Side-chain changes in an antibody Fv against a cofactor biosynthesis protein

The target was a dinitrogenase iron-molybdenum cofactor biosynthesis domain-containing protein from Desulfurobacteriaceae.

Target sequence: MKIAVPVTEDKRETEVTEFGRAPFFAIIEENNVRFVKNPGSEASSGAGVKASQFIINEGVEKVILKKPAGPHASSALEQAGIKVEIREGLKTLNEIF

Starting Fv, numbered sequentially along each chain: VH: QVQLQQSGPRLVRPSQTLSLTCAISGDSISRRLSISSWIRQSPSRGLEWLGRTTYGSSWKNYYAVSVKSRITVNPDTSRNQFTLQLNSVTPEDTALYYCARSNLRLSFFGGLPYWGQGTLVTVSS VL: QSALTQPASVSGSPGQSITISCTGTSSDIGGLDLVSWYQQHPDKAPKVLLYDVDERASGVSSRFSGSKSGNTASLTISGLQAEDQADYHCSSSADPDEAVFGGGTKLTVL

Predicted starting complex, target first:
């Protein structure tokens, strides 16, 4: 299962942040992690829309968030059949392992 | 080459149900990330989006508030088509009806590149 | 639901540039980049020109461009040609569950 997590830095010790404007996504496949820049982070508008389009195009199957994404991003992920798991209190990427 | 072919009655009596069909060739109705939509056009209201069915991991339907209580859009995977049902029609439902398709990879909230030929439906008072 | 406001008609001469406006609210246009433009010749289905404000659909001439400022999106047609005479419609997908269209603009090429 390919999982995406919005993060602040491109390293394993990174903090988790909000979906739309996160600088990076951590892409987790089995137990491997890679980091990719989020095109929504630098958007002048519509960050959540651009982030969700990127996630769809990456073939992501699940997103783990500390809080719900905005309404447009949430709708995009749902319509694309991407699972959204909300973990209240989630602070760092290491907590997911 | 994706093509959309519409069929259905041209005359419907008030209070009856309007039913239209959009047959798809060159693509599958159930291709993942597909969007299948109905739009109508009249001189008084211009283009009016009515609803869609979207396939991700399951089918999901979205309808315009103005018709939400009367409309159903259904995929038919065995015939590679989708349908519009609009209940309890009135003369205000007289319009040129279009089906249209898009794909979420192109742009999730973007435009509709594929359109049917249109079906003019008259609801006589 | 909000209607998007377009001028009823615009005109121009061959070779000129023209702009068609599409005005809504912050909830329809201003907050997001989810505007599309369609060209419709008589007795034909609409054809998508632009989506996401300024992205051209496949096969669409670079003479067609789009922009947005505040609550107004604009379609610009440069190097106007006779075949550009048509109706033009804007739409917004700012509501995640529902799309809306403008009233349409008739372009006449004189």
């Amino acid at each position: 299962m390919k999982i995406a997590v919005p993060v602040t830095e491109d390293k394993r010790e990174t903090e988790v942040t909000e979906f739309g404007r996160a600088p990076f996504f951590a892409i987790i496949e089995e137990n491997n992690v890679r980091f990719v820049k989020n095109p929504g982070s630098e958007a002048s508008s519509g960050a959540g829309v651009k982030a969700s389009q990127f996630i769809i195009n990456e073939g992501v199957e699940k997103v783990i968030l500390k809080k719900p994404a905005g309404p447009h991003a949430s709708s995009a992920l749902e319509q694309a059949g991407i699972k959204v798991e909300i973990r209240e209190g989630l602070k760092t990427l290491n907590e997911i392992f | 080459q994706v093509q959309l072919q519409q069929s259905g009655p041209r005359l419907v009596r008030p209070s009856q149900t309007l039913s239209l069909t959009c047959a798809i060739s060159g693509d599958s109705i159930s291709r993942r990330l597909s969007i299948s939509s109905w739009i109508r056009q009249s001189p008084s209201r211009g283009l009016e989006w009515l609803g869609r069915t979207t396939y991700g991991s399951s089918w999901k339907n979205y309808y315009a508030v103005s018709v939400k209580s009367r409309i159903t859009v259904n995929p038919d995977t065995s015939r590679n088509q989708f349908t519009l049902q609009l209940n309890s029609v009135t003369p205000e439902d007289t319009a040129l009806y279009y089906c249209a398709r898009s794909n979420l990879r192109l742009s999730f909230f973007g435009g509709l590149p594929y359109w049917g030929q249109g079906t003019l439906v008259t609801v006589s008072s | 639901q909000s209607a998007l406001t377009q001028p009823a008609s615009v005109s121009g001469s061959p070779g000129q540039s023209i702009t068609i406006s599409c005005t809504g609210t912050s909830s329809d246009i201003g907050g997001l980049d989810l505007v599309s433009w369609y060209q419709q010749h008589p007795d034909k289905a609409p054809k998508v020109l632009l989506y996401d404000v300024d992205e051209r659909a496949s096969g669409v001439s670079s003479r067609f461009s789009g922009s947005k400022s505040g609550n107004t999106a604009s379609l610009t047609i440069s190097g106007l040609q006779a075949e550009d005479q048509a109706d033009y419609h804007c739409s917004s997908s700012a509501d995640p569950d529902e799309a809306v269209f403008g009233g349409g603009t008739k372009l006449t090429v004189l």

All structures and outcomes here were computed predictions, and none was confirmed by experiment.

The first variant carried VH Thr54Gln in CDR-H2, where the threonine only grazed target Gln79. It was predicted to bind more weakly than its parent, the starting design, and was dropped. Yet the glutamine hydrogen-bonded to Gln79, including its backbone, and VL Pro96 gained packing against target Ser75. These contacts did not explain the loss, though fitting a longer side chain may have carried a cost.

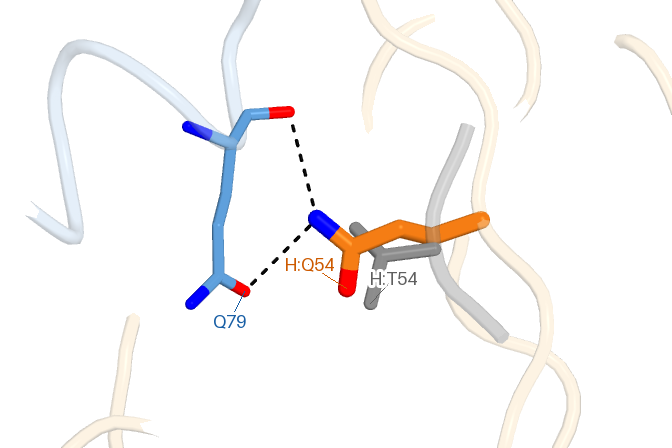
VH Thr54Gln beside target Gln79, with the old side chain in gray, the new one in orange and the target in blue. Dashes in these pictures mark polar contacts in a single prediction; only those that persist from model to model count as bonds in the text.

VH Arg105Lys changed a CDR-H3 arginine that lightly touched target Gln53 and Asn57. Predicted binding was essentially unchanged, and the parent was kept. Lysine had the same charge and the same marginal contacts, suggesting that the guanidinium group offered nothing special.

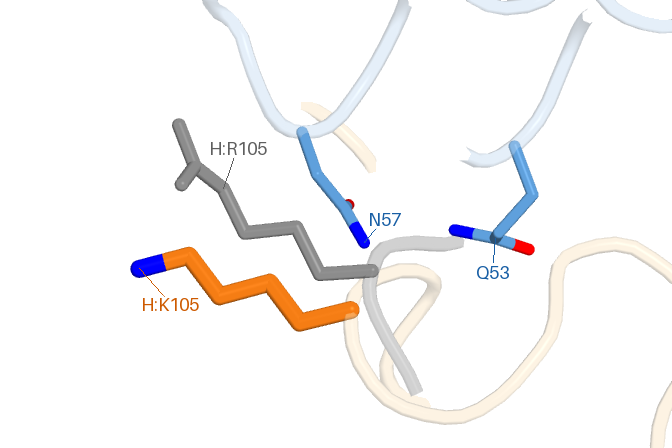
VH Arg105Lys with target Gln53 and Asn57.

VL Leu32Ala shortened a CDR-L1 side chain that rested against target His72. The variant came out about level in the prediction and was not adopted. Alanine only brushed target Ser45 and Gly46. Elsewhere, VH Phe109 lost its packing on target His72, while the backbone of VL Gly30 replaced VL Asp33 in hydrogen bonding to Ser45. VH Thr54 settled against target Gln79 and VL Pro96 against target Ala76, so gains may have offset losses.

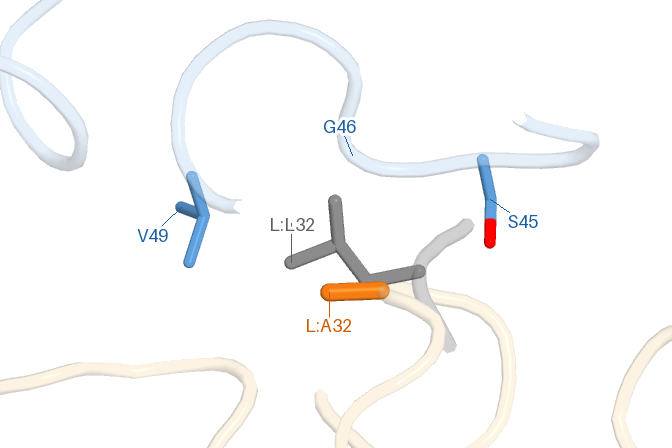
VL Leu32Ala with target Ser45, Gly46 and Val49, the old binder superimposed on the new pose.

The next variant combined VH Leu33Phe and VH Leu104Glu. Leu33, in CDR-H1, lay against target Ile56 and Ala80. Leu104, in CDR-H3, contacted target Gln79 and Ala80 and hydrogen-bonded through its backbone to target Gln53. The pair was predicted to weaken binding and was discarded. The complex could not be modelled reliably. Burying a carboxylate in place of leucine could have been costly, but the two changes were not separated.

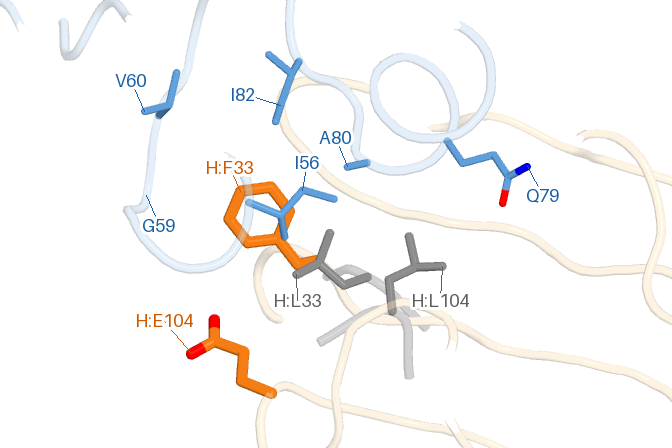
VH Leu33Phe and Leu104Glu among target residues including Ile56, Gln79 and Ala80.

VH Gly56Gln added a side chain where CDR-H2 skimmed target Gln79, Ala80 and Gly81. Predicted binding was reduced, so glycine stayed. The glutamine did pack against Gly81, but the loop may have depended on glycine's small size or backbone freedom.

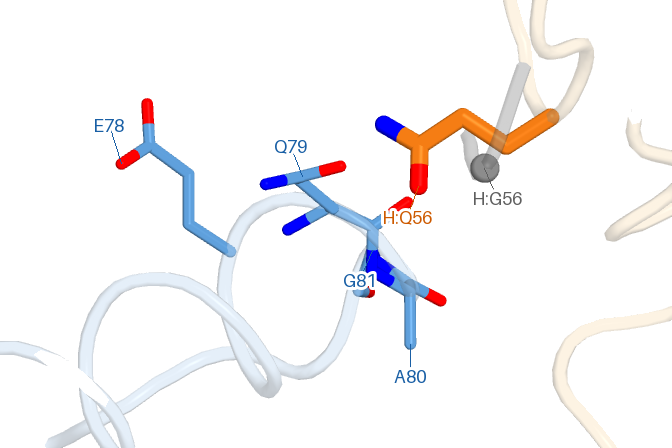
VH Gly56Gln with target Glu78, Gln79, Ala80 and Gly81.

One position along, VH Ser57Leu replaced a serine just within reach of target Ala80 and Gly81. It was predicted to bind about as well as the parent, which was retained. Leucine made closer contact with Gly81, but a glycine probably offered it little hydrophobic surface to bury.

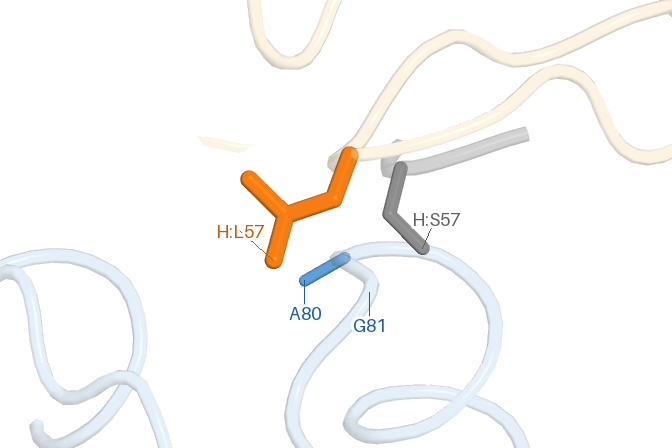
VH Ser57Leu near target Ala80 and Gly81.

VH Arg32Lys altered a CDR-H1 residue that hydrogen-bonded to the backbone of target Ala80. Predicted binding hardly moved, and arginine remained. Lysine made no consistent target contact, so the lost bond was probably worth little, as is common when water can substitute.

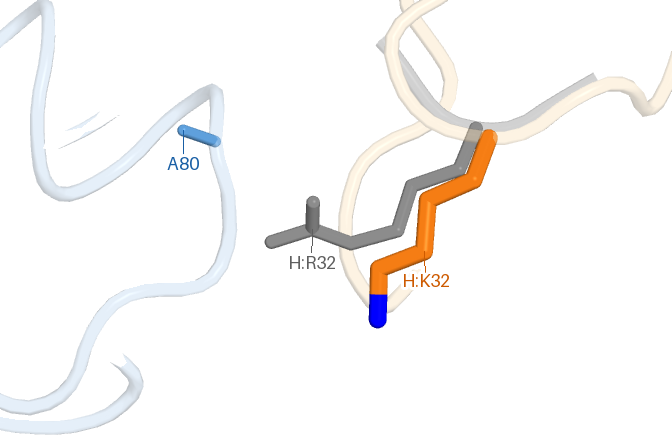
VH Arg32Lys with target Ala80.

VH Thr54Asp returned to the threonine that grazed target Gln79. This variant came out far behind in the prediction and was rejected. No dependable binding pose emerged, leaving no contacts to interpret. Taken with the glutamine result, it suggested that the site suited threonine's compact, neutral side chain, with a charge perhaps adding a desolvation penalty.

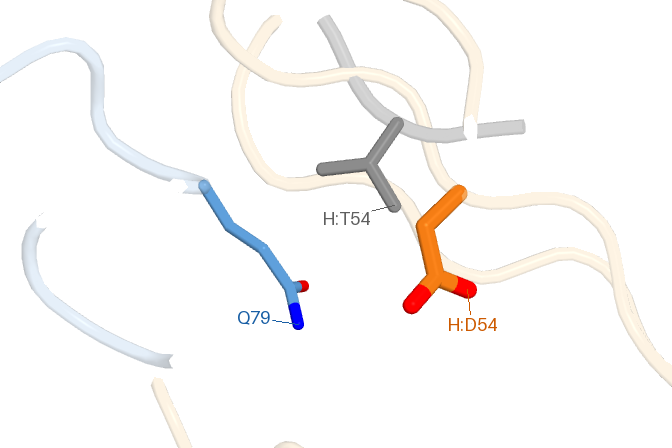
VH Thr54Asp with target Gln79.

VL Asp97Asn exchanged an acid for its amide in CDR-L3, where the aspartate made faint contact with target Ser75. It was predicted to bind more tightly and became the parent. Asparagine formed a hydrogen bond to Ser75. The likely advantage was a side chain of similar size that could donate hydrogen bonds and brought no charge into the interface.

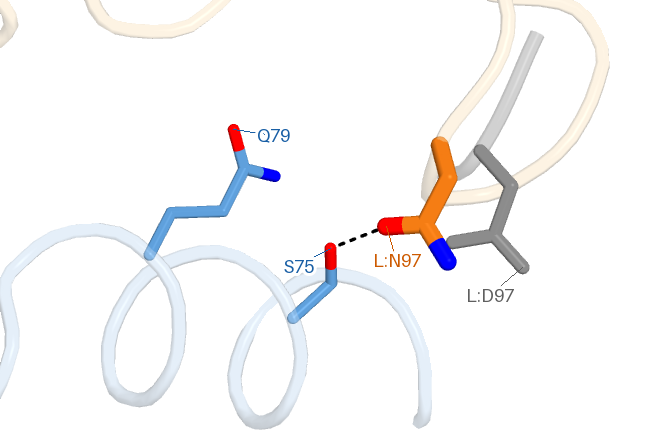
VL Asp97Asn with target Ser75 and Gln79.

VH Gly56Asn was then paired with VL Asp33Glu. The glycine skirted target Gln79, Ala80 and Gly81, while the CDR-L1 aspartate hydrogen-bonded to target Ser45 and formed a salt bridge with target Lys50. Predicted binding was greatly reduced, and neither change was kept. Asparagine bonded to the backbone of Gln79 and Ala80, while glutamate traded the aspartate's interactions for a bond to the backbone of target Gly46. VL Leu32 also lost its packing on target His72, and VL Pro96 its backbone bond to target Ser75. Losing the salt bridge, the glycine or both could have been responsible.

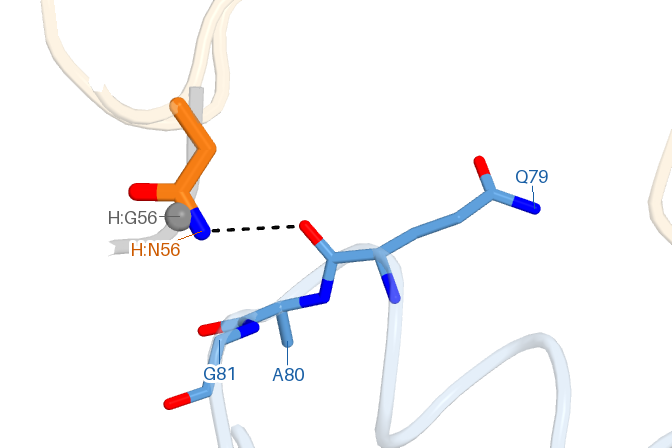
VH Gly56Asn with target Gln79, Ala80 and Gly81.

VL Asp95Ser replaced a CDR-L3 aspartate at the fringe of target His72. Predicted binding improved, and the change was carried forward. Serine touched His72 just as lightly, so the contacts did not account for the gain. Removing another negative charge from this loop may have eased its approach to the target.

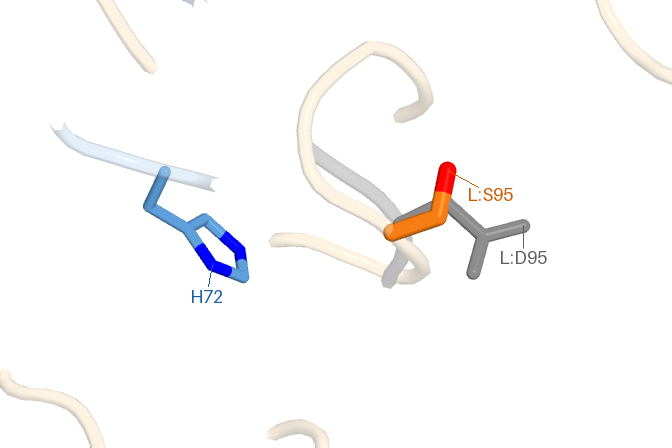
VL Asp95Ser beside target His72.

The next variant joined VH Leu33Phe with VH Phe109Leu. In the parent, Leu33 lay against target Ile56 and Ala80, and Phe109 of CDR-H3 against target His72. The pair was predicted to strengthen binding and became the new parent. Phe33 kept both hydrophobic partners, whereas Leu109 had no persistent target contact. The ring at VH position 33 may have covered its patch more fully, although neither change was tested alone. This result also cast suspicion on VH Leu104Glu in the earlier pairing.

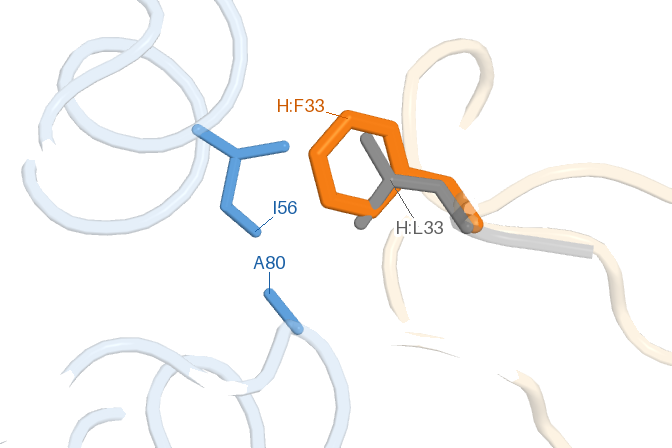
VH Leu33Phe with target Ile56 and Ala80.

VH Arg105Lys was tried again, now that the arginine packed against target Asn57 and hydrogen-bonded through its backbone to target Gln53. Predicted binding was about the same, and the parent stood. Lysine preserved both interactions, and VL Leu34 gained contact with target Val49. Either long, basic side chain apparently served.

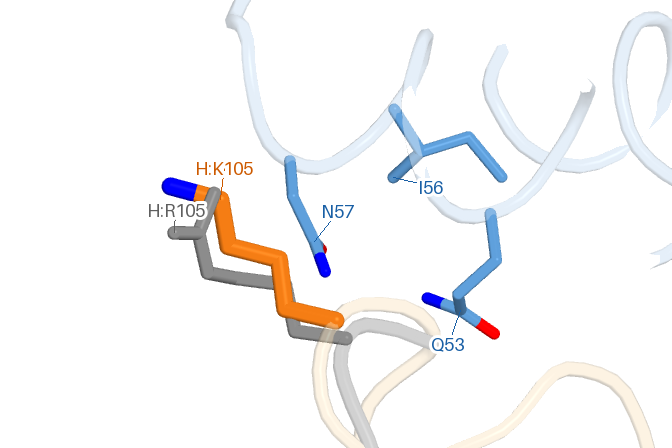
VH Arg105Lys with target Gln53, Ile56 and Asn57.

VH Arg31Ala trimmed a CDR-H1 arginine that had no stable contact with the target. The variant came out roughly even in the prediction and was not retained. Alanine likewise made no lasting contact. VH Lys60 lost its packing against target Glu78, which suggested that this interaction was dispensable.

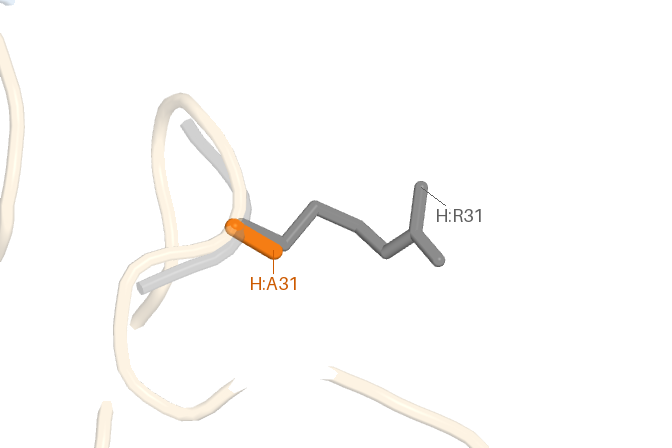
VH Arg31Ala, with no target residue near enough to be drawn.

VH Phe33Ile replaced the ring that lay against target Ile56 and Ala80. It was predicted to bind much more weakly, so phenylalanine stayed. Isoleucine packed only against Ala80. VH Tyr62 lost a hydrogen bond to target Glu78 and VH Phe108 its packing on target His72, although VL Asn97 gained a bond to target Gln79. The shorter, beta-branched side chain probably fitted poorly and unsettled the wider interface.

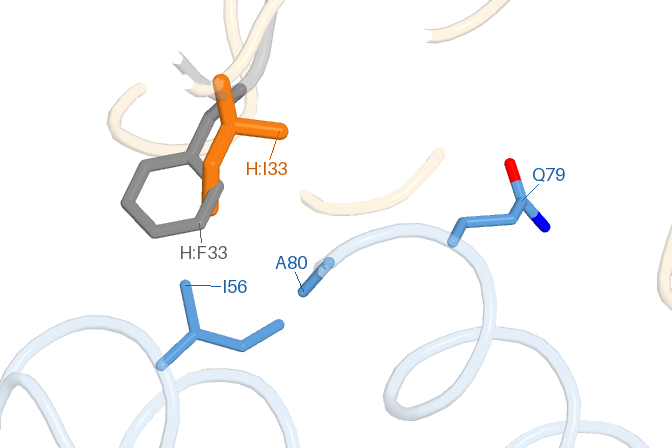
VH Phe33Ile with target Ile56, Gln79 and Ala80.

VH Phe33Gly removed that same side chain from target Ile56 and Ala80 altogether. The variant came out behind the parent in the prediction and was set aside. Glycine held no steady contact, and VH Tyr62 again lost its bond to target Glu78, while VL Leu34 gained packing on target Val49. The penalty was milder than with isoleucine, suggesting that an ill-fitting shape could cost more than an empty space.

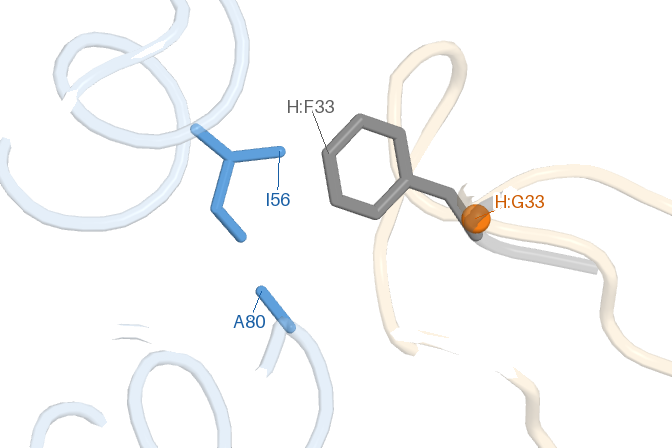
VH Phe33Gly with target Ile56 and Ala80.

The best design overall carried VH Leu33Phe, VH Phe109Leu, VL Asp95Ser and VL Asp97Asn. It came out far ahead of the starting design in the prediction, and its interface was modelled with moderate confidence.

Final Fv: VH: QVQLQQSGPRLVRPSQTLSLTCAISGDSISRRFSISSWIRQSPSRGLEWLGRTTYGSSWKNYYAVSVKSRITVNPDTSRNQFTLQLNSVTPEDTALYYCARSNLRLSFLGGLPYWGQGTLVTVSS VL: QSALTQPASVSGSPGQSITISCTGTSSDIGGLDLVSWYQQHPDKAPKVLLYDVDERASGVSSRFSGSKSGNTASLTISGLQAEDQADYHCSSSASPNEAVFGGGTKLTVL

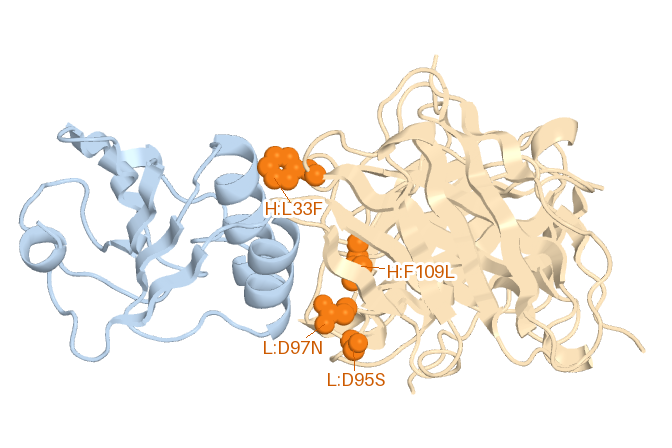
The whole final complex, with the target in pale blue, the binder in pale orange and the side chains that differ from the start as orange spheres.

Overall, the predictions favored hydrophobic side chains against the target's helices. VH Phe33 covered target Ile56 and Ala80, VH Leu104 met target Gln79 and Ala80, and VH Phe108 lay across target Val49, His72, Ser75 and Ala76. VL Leu32 and Pro96 added packing around target His72, though the leucine was replaceable. The CDR-H3 backbone hydrogen-bonded to target Gln53, with either arginine or lysine accepted at VH position 105.

Around this core, the predictions favored small, neutral polar residues in CDR-L3, namely VL Ser95 near target His72 and VL Asn97 bonded to target Ser75. The final model also kept VL Asp33 paired with target Ser45 and Lys50. Further hydrogen bonds, from positions never varied, joined VH Arg52 and Tyr62 to target Gln79 and Glu78, and VL Gly31, Lys68 and Ser93 to target Gly46, Ser45 and His72, respectively.

The predictions disfavored isoleucine or glycine at VH position 33, glutamine or aspartate in place of VH Thr54, and glutamine in place of VH Gly56. VH Gly56Asn, VH Leu104Glu and VL Asp33Glu also warranted caution, although each appeared only in a pair. Extra CDR-H2 contacts with target Gln79 to Gly81 brought no predicted gain in the variants tried, so the favored binder stayed compact there, with an aromatic ring at VH position 33 and less negative charge in CDR-L3.